# Antibody variants against a carrier domain of linear gramicidin synthase

The target was a carrier domain of linear gramicidin synthase subunit C from Brevibacillus parabrevis. Its site was a largely helical surface mixing hydrophobic and charged side chains, and the binder was an antibody Fv.

Target sequence: APRTPTEEMVANIWAQLLSVEKIGVHDDFFERGGHSLLATQAISRLRQAFGVELPLRMLFDHPTTAAISTQIASLL

Starting Fv: VH: QVQLVQSGAEVKKPGASVKVSCKASGYTFTDYFLNWVRQAPGQGLEWMGDIFPGIGETQYDKKFQGRVTMTRDTSISTAYMELSRLRSDDTAVYYCAREELYVGRLLGLDVWGQGTTVTVSS VL: DIQMTQSPSFLSASVGDRVTITCRASQGISKRLAWYQQKPEKAPKRLIYAASNLQSGVPSRFSGSGSGTEFTLTISSLQPEDFATYYCQQLAKLPSTFGQGTKLEIK

Predicted starting complex, target first:
Amino acid sequence: APRTPTEEMVANIWAQLLSVEKIGVHDDFFERGGHSLLATQAISRLRQAFGVELPLRMLFDHPTTAAISTQIASLL
Amino acid sequence: QVQLVQSGAEVKKPGASVKVSCKASGYTFTDYFLNWVRQAPGQGLEWMGDIFPGIGETQYDKKFQGRVTMTRDTSISTAYMELSRLRSDDTAVYYCAREELYVGRLLGLDVWGQGTTVTVSS
Amino acid sequence: DIQMTQSPSFLSASVGDRVTITCRASQGISKRLAWYQQKPEKAPKRLIYAASNLQSGVPSRFSGSGSGTEFTLTISSLQPEDFATYYCQQLAKLPSTFGQGTKLEIK
């Protein structure tokens, strides 16, 4: 389960894009059905939600809710 | 088959610019990072940067920041690398290469262009 | 930046020899490493991905091992067509740096 407001928002974005009801904080975006097109949509939503310049490659390097949330927090 | 075909050799003077093209075929161009790597005569491989053609996003090695621009035209599945304010030590073979992706894992450069020789001489 | 240091820079060996090329990363990169072979005037060709996985079509005499900071490429029985320069590349952090290369010559 999400442990921070950042993780909660990321998990909700993942769940919506992947068409699932719940995403665990350690679930991998790509292993749960994400692909390159969805990754670009995910990054767009994350940038909009948090107002940060998050590189697309960051999602490939940090594909879990927990991992990408740590990166987002460092940019706030 | 997956293929990257680059533009032909260029001879330039110091201070000029060069633009190398890389036409992709045999795969979905917008779904994979495309990298640019150069190799000076007798030297090793040097990573310059990449582009994700689906959204045009780029990342450059800071050595080239301010001099390199990587772009693409998705309608013709072609990437471009432009290097400005050329110096003699920019003489090299310039390669484009696709970065393989498997379940979100970036596995290195599985398909390479044939290389484009750029010679910078006075 | 992550520096990749290959050793040796130059290696001379006979057909049939077992050769080992080492690549050391300046910080941990897990298994995010690829090996490439480059013959004169040709583009590099990927041999190994994720440190130890053999690219389809590459002879089984090639193998890779390692994790973290120390990696090896091994050719178990050197063949004449293995004359080439070999490079490692780390894929953990941009810039995605290469080792300086190992030139392998056949005696």
């Amino acid at each position: 389960a999400p442990r921070t407001p950042t993780e909660e928002m990321v998990a909700n974005i993942w769940a919506q894009l992947l068409s699932v009801e719940k995403i665990g904080v350690h679930d991998d975006f790509f292993e749960r059905g994400g692909h390159s097109l969805l990754a670009t949509q995910a990054i767009s939503r994350l940038r909009q939600a948090f107002g940060v310049e998050l590189p697309l490659r960051m999602l490939f390097d940090h594909p879990t809710t927990a991992a990408i949330s740590t990166q987002i927090a460092s940019l706030l | 088959q997956v293929q990257l075909v680059q533009s032909g050799a260029e001879v330039k003077k110091p201070g000029a610019s060069v633009k190398v093209s890389c036409k992709a075929s045999g795969y979905t161009f917008t779904d994979y990072f495309l990298n640019w790597v150069r190799q000076a005569p007798g030297q090793g491989l040097e990573w310059m940067g990449d582009i994700f053609p689906g959204i045009g996003e780029t990342q450059y090695d800071k050595k080239f920041q301010g001099r390199v621009t990587m772009t693409r035209d998705t309608s013709i599945s072609t990437a471009y690398m432009e290097l400005s304010r050329l110096r003699s030590d920019d003489t090299a073979v310039y390669y484009c290469a696709r970065e393989e992706l498997y379940v979100g894992r970036l596995l290195g450069l599985d398909v390479w262009g044939q290389g484009t020789t750029v010679t910078v001489s006075s | 930046d992550i520096q990749m240091t290959q050793s040796p820079s130059f290696l001379s060996a006979s057909v049939g020899d077992r050769v080992t090329i080492t690549c050391r990363a300046s910080q941990g990169i897990s298994k995010r490493l690829a090996w490439y072979q480059q013959k004169p005037e040709k583009a590099p060709k990927r041999l190994i991905y994720a440190a130890s996985n053999l690219q389809s079509g590459v002879p089984s005499r090639f193998s890779g091992s390692g994790s973290g900071t120390e990696f090896t490429l091994t050719i178990s029985s050197l063949q004449p067509e293995d004359f080439a320069t070999y490079y490692c590349q780390q894929l953990a952090k941009l810039p995605s740096t290469f080792g300086q290369g190992t030139k392998l010559e056949i005696k």

All structures and binding changes here were computed predictions, and none was measured. Numbering ran sequentially along each chain, without a standard antibody scheme.

## The CDR3 loops around target Phe60 and Arg57

Heavy p.Leu101Asn, in CDR-H3, was predicted to bind better than the starting design. Leucine had rested against target Phe60, whereas the polar asparagine only grazed the ring. Elsewhere, heavy Gln59 gained packing on target Pro55. A small shift in pose may have helped, but the local contacts did not explain the gain. This variant became the running best.

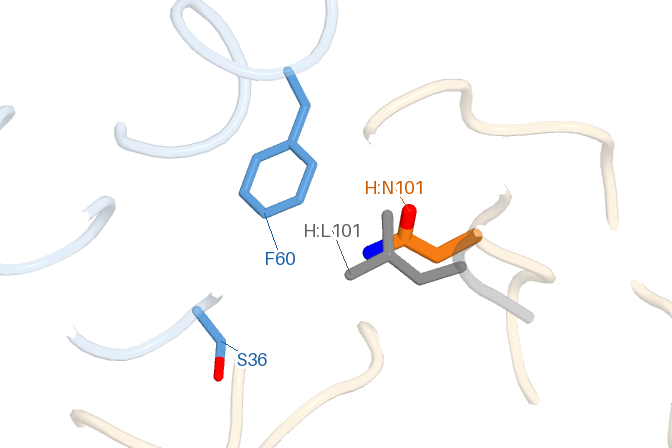
Heavy p.Leu101Asn beside target Ser36 and Phe60, with the old side chain gray, the new one orange and target residues blue. Only one of the repeated predictions is pictured each time, with dashes for its possible hydrogen bonds; the discussion ignores those that don't recur across predictions.

Heavy p.Val103Asn with heavy p.Gly104Pro came out far behind the running best in the prediction. Heavy Val103 had packed against target Phe30 and Glu31, while heavy Gly104 lightly touched target Phe30 and Phe60. The variant could not be placed reliably on the target. Lost hydrophobic packing or a stiffened loop could have been responsible, and the pair was dropped.

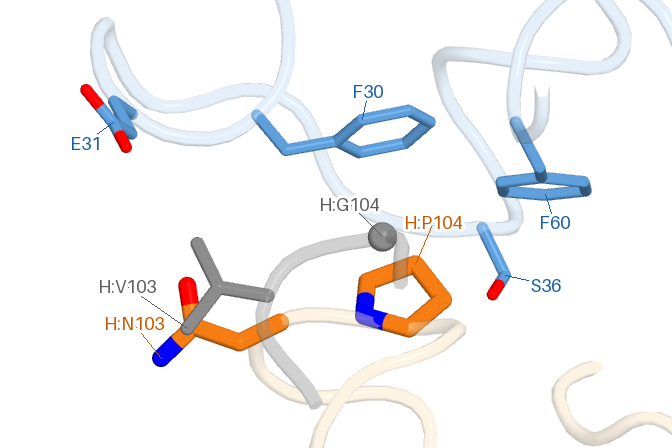
Heavy p.Val103Asn and p.Gly104Pro with target Phe30, Glu31, Ser36 and Phe60.

With light p.Leu91Asn, in CDR-L3, predicted binding was stronger. Leucine had only skimmed target Arg57 and Asp61, but the asparagine residue made a backbone hydrogen bond to that arginine. A polar residue plausibly suited these charged surroundings. In exchange, light Arg32 came near the like charge of target Arg57 and lost a hydrogen bond to the backbone of target Asp61, and heavy Gln59 left target Pro55. The substitution was carried forward.

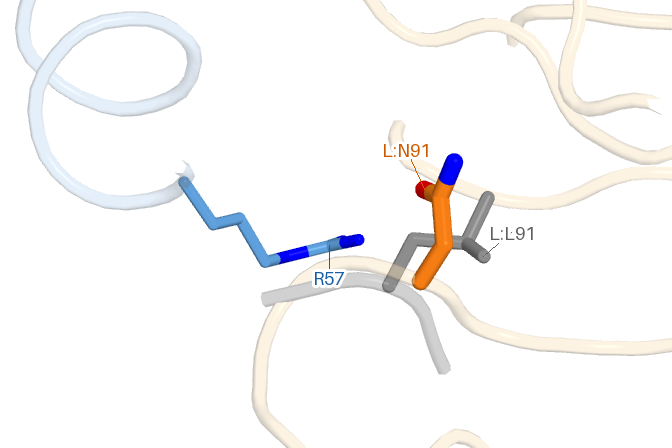
Light p.Leu91Asn beside target Arg57.

Heavy p.Arg105Tyr, in CDR-H3, was predicted to bind worse. Arginine had formed a salt bridge with target Glu31, and the neutral tyrosine found no lasting contact. Light Arg32 no longer sat close to target Arg57, but any relief from repulsion apparently failed to offset the lost charge pair. Arginine stayed.

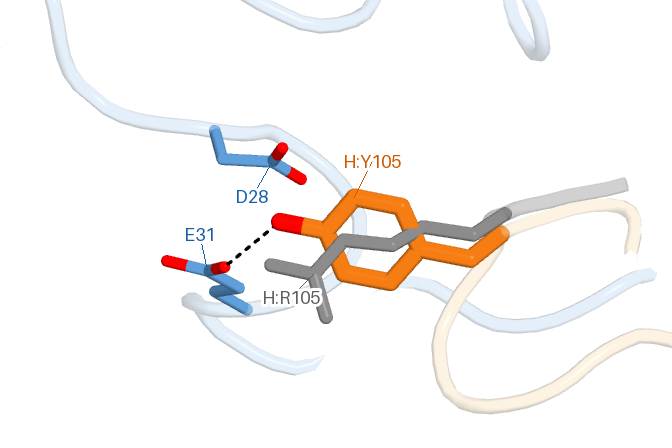
Heavy p.Arg105Tyr with target Asp28 and Glu31.

Combining heavy p.Gly104Pro with light p.Asn91Gln made predicted binding far weaker. The glycine had brushed target Phe30 and Phe60, and the asparagine had supplied the backbone hydrogen bond to target Arg57. No dependable complex emerged to show what became of either contact, and the longer amide could not be judged apart from the proline. Neither was kept.

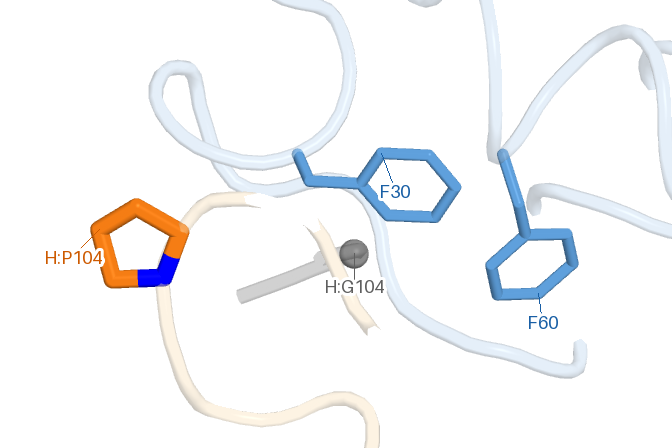
Heavy p.Gly104Pro near target Phe30 and Phe60, with the variant laid onto the earlier design's pose.

Heavy p.Leu106Pro came out far behind in the prediction and was set aside. Leucine had lain against target Arg57 and Phe60, whereas proline made only glancing contact with target Asp61. The hydrogen bond from light Asn91 to target Arg57 disappeared, as did the close approach of light Arg32 to that residue. Proline probably both removed packing surface and distorted the loop.

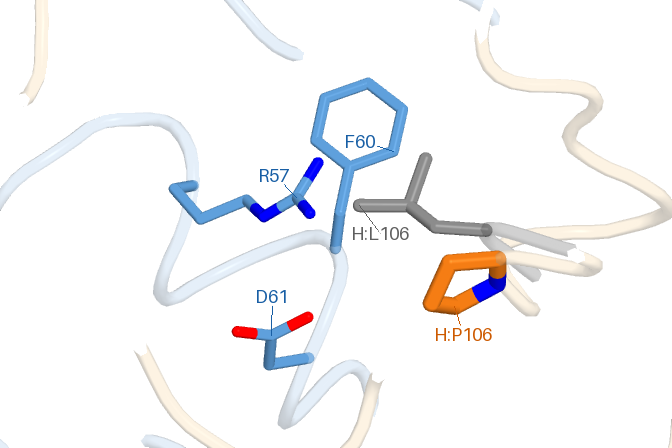
Heavy p.Leu106Pro with target Arg57, Phe60 and Asp61.

Predicted binding was far weaker with heavy p.Gly104Val. Glycine had hardly touched target Phe30 and Phe60, yet replacing it left no trustworthy pose. The position may have had no room for a side chain, or needed backbone angles that only glycine adopts easily. The running best was unchanged.

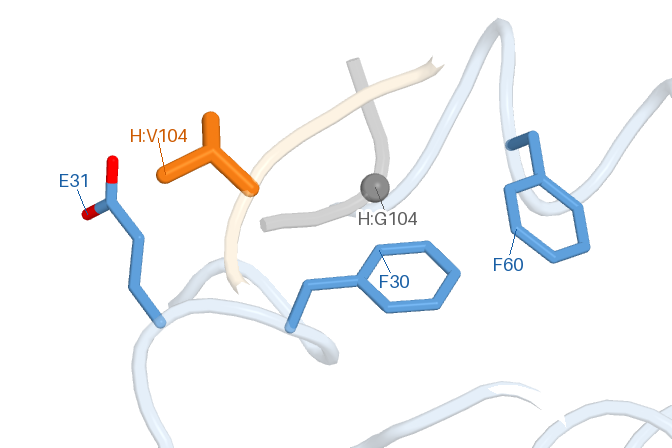
Heavy p.Gly104Val near target Phe30, Glu31 and Phe60.

## CDR-H1 and CDR-H3 near target Ser36 and Phe60

Heavy p.Asp31Leu together with heavy p.Asn101Ile was predicted to bind better. In CDR-H1, leucine preserved aspartate's packing and backbone hydrogen bond to target Ser36, a bond that needs no particular side chain, and also reached target Leu37. In CDR-H3, isoleucine settled against target Phe60, where asparagine had only grazed that ring and target Ser36.

Added hydrophobic contact was a plausible cause, but neither substitution could be credited alone. Leucine at heavy position 101 had also packed against target Phe60 and still trailed asparagine, so that contact was no guarantee of a gain. Both substitutions entered the running best.

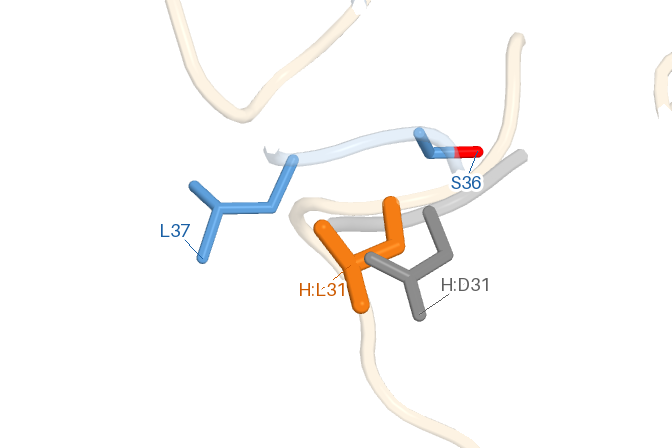
Heavy p.Asp31Leu beside target Ser36 and Leu37.

Heavy p.Gly104Pro, now on its own, came out far behind in the prediction. Glycine's faint contacts with target Phe30 and Phe60 gave way to a complex too uncertain to interpret. Proline alone might therefore have accounted for both earlier pairs containing it. Together with the valine result, this suggested that glycine mattered for loop shape or clearance, and it was retained.

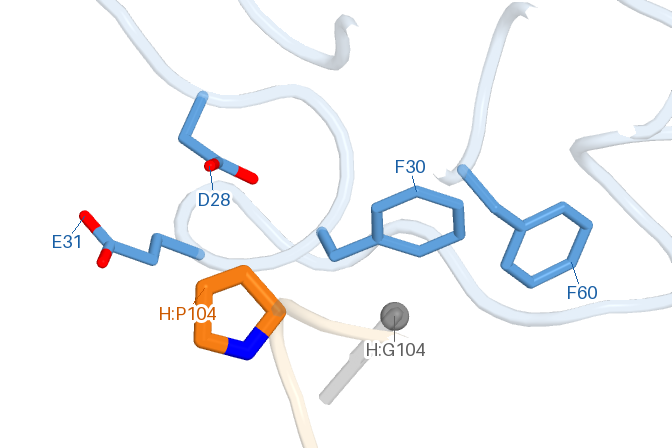
Heavy p.Gly104Pro with target Asp28, Phe30, Glu31 and Phe60.

## Aromatic residues around target Leu56

Heavy p.Phe52Trp, in CDR-H2, was predicted to bind worse. Phenylalanine had packed against target Thr40 and Leu56. Tryptophan kept target Leu56 and reached Ser36 and Phe60, but gave up Thr40. The larger ring perhaps fitted less snugly despite its wider reach, and it was not adopted.

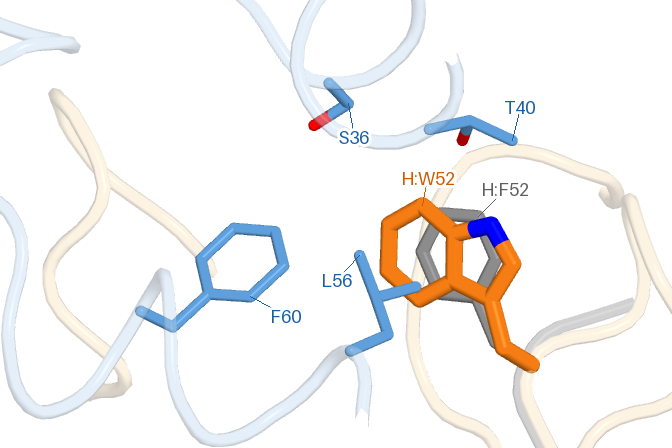
Heavy p.Phe52Trp with target Ser36, Thr40, Leu56 and Phe60.

With heavy p.Phe52Tyr, predicted binding was also weaker. Tyrosine still met target Thr40 and Leu56, but heavy Leu31 lost its contact with target Leu37. The added hydroxyl may have nudged the neighbouring loop. Both replacements pointed to a space sized for phenylalanine, which stayed.

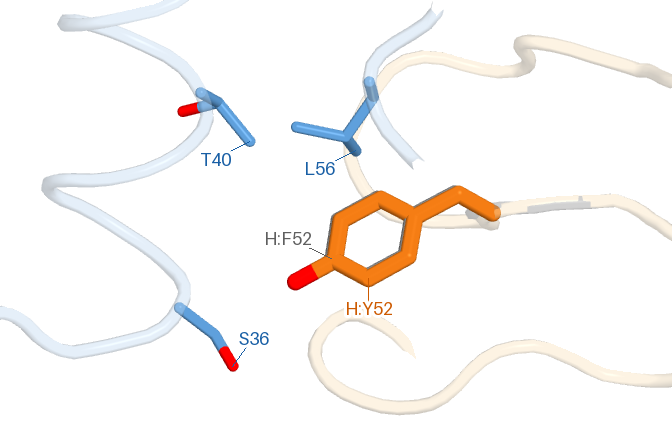
Heavy p.Phe52Tyr with target Ser36, Thr40 and Leu56.

The variant carrying heavy p.Phe33Leu and heavy p.Leu106Tyr was predicted to bind far worse. Heavy Phe33, in CDR-H1, had spanned target Leu56, Arg57 and Phe60, and heavy Leu106 had shared the latter two. No reliable arrangement was found for the new pair. Shrinking one side chain and enlarging the other probably disrupted this central packing, though their effects were not separable. Both were discarded.

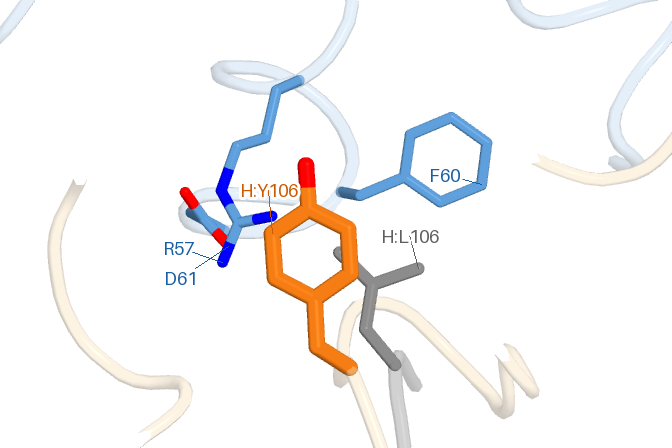
Heavy p.Leu106Tyr near target Arg57, Phe60 and Asp61, with the variant laid onto the earlier design's pose.

## The flanks at target Phe30 and Arg47

Heavy p.Val103Trp came out behind in the prediction. Valine had nestled against target Phe30 and Glu31, while tryptophan merely brushed the phenylalanine. More bulk gave less contact, possibly because the indole could not fit where the compact valine had sat. Valine was kept.

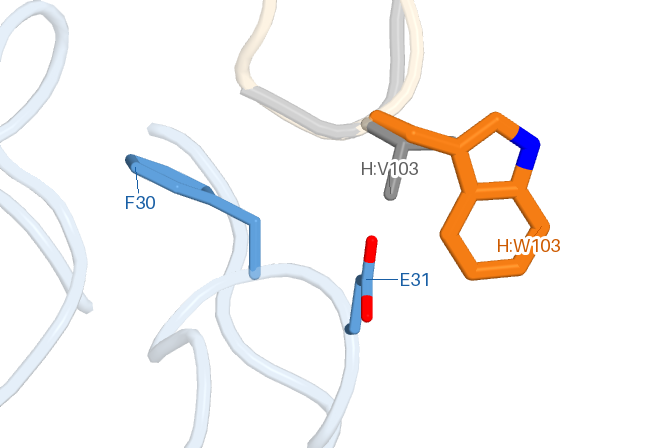
Heavy p.Val103Trp beside target Phe30 and Glu31.

Heavy p.Glu57Met, in CDR-H2, made predicted binding far weaker. Glutamate had formed a salt bridge with target Arg47, hydrogen-bonded to the backbone of target Leu56 and packed against that leucine. The methionine variant had no credible pose and was dropped. Methionine has similar length but no carboxylate, so loss of the polar interactions was the likely cause.

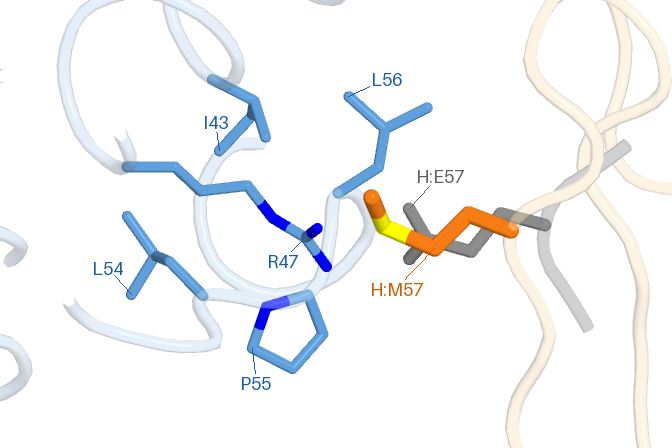
Heavy p.Glu57Met with target Ile43, Arg47, Leu54, Pro55 and Leu56.

Heavy p.Val103Asn with heavy p.Leu106Ile was predicted to bind worse. Asparagine barely reached target Phe30, where valine had packed against both it and target Glu31. Isoleucine preserved leucine's contacts with target Arg57 and Phe60. The contacts pointed toward heavy position 103, although a cost from isoleucine's different branching could not be excluded. Neither substitution was carried forward.

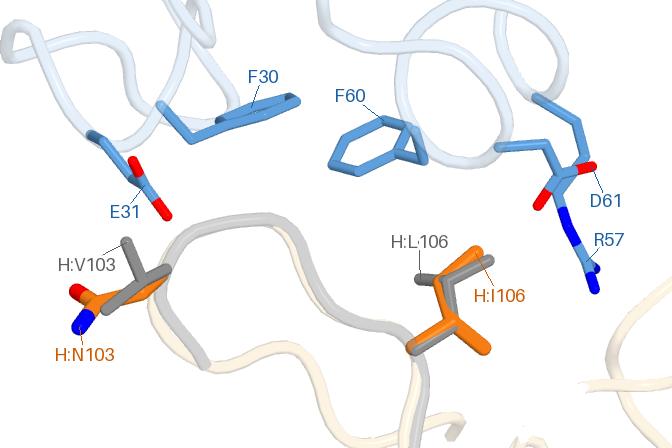
Heavy p.Val103Asn and p.Leu106Ile with target Phe30, Glu31, Arg57, Phe60 and Asp61.

## The whole interface

The best design overall differed from the start by heavy p.Asp31Leu, heavy p.Leu101Ile (by way of asparagine) and light p.Leu91Asn. It was predicted to bind far better than the start, and its interface was modelled with confidence.

Final Fv: VH: QVQLVQSGAEVKKPGASVKVSCKASGYTFTLYFLNWVRQAPGQGLEWMGDIFPGIGETQYDKKFQGRVTMTRDTSISTAYMELSRLRSDDTAVYYCAREEIYVGRLLGLDVWGQGTTVTVSS VL: DIQMTQSPSFLSASVGDRVTITCRASQGISKRLAWYQQKPEKAPKRLIYAASNLQSGVPSRFSGSGSGTEFTLTISSLQPEDFATYYCQQNAKLPSTFGQGTKLEIK

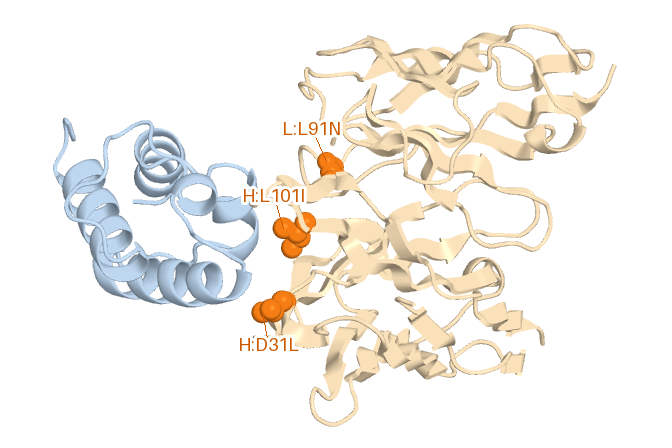
The final complex, with the target pale blue, the binder pale orange and side chains that differ from the start as orange spheres.

The predictions favored a closely fitted hydrophobic centre, with heavy Phe33, Phe52, Ile55 and Leu106 covering target Thr40, Leu56, Arg57 and Phe60. Compact heavy Val103 suited target Phe30 and Glu31, and heavy Leu31 and Ile101 were favored as a pair. Around this centre they favored polar partners: heavy Glu57 for target Arg47, light Asn91 for target Arg57, and arginine at heavy position 105, although its salt bridge to target Glu31 was not among the final contacts. Light Arg32 paired with target Asp61 and light Leu94 lay against target Arg57, but neither was varied.

The predictions disfavored larger rings at heavy position 52, tryptophan at heavy 103, proline at heavy 106, and neutral replacements for heavy Glu57 or Arg105. They also strongly favored keeping heavy Gly104, even though it scarcely touched the target.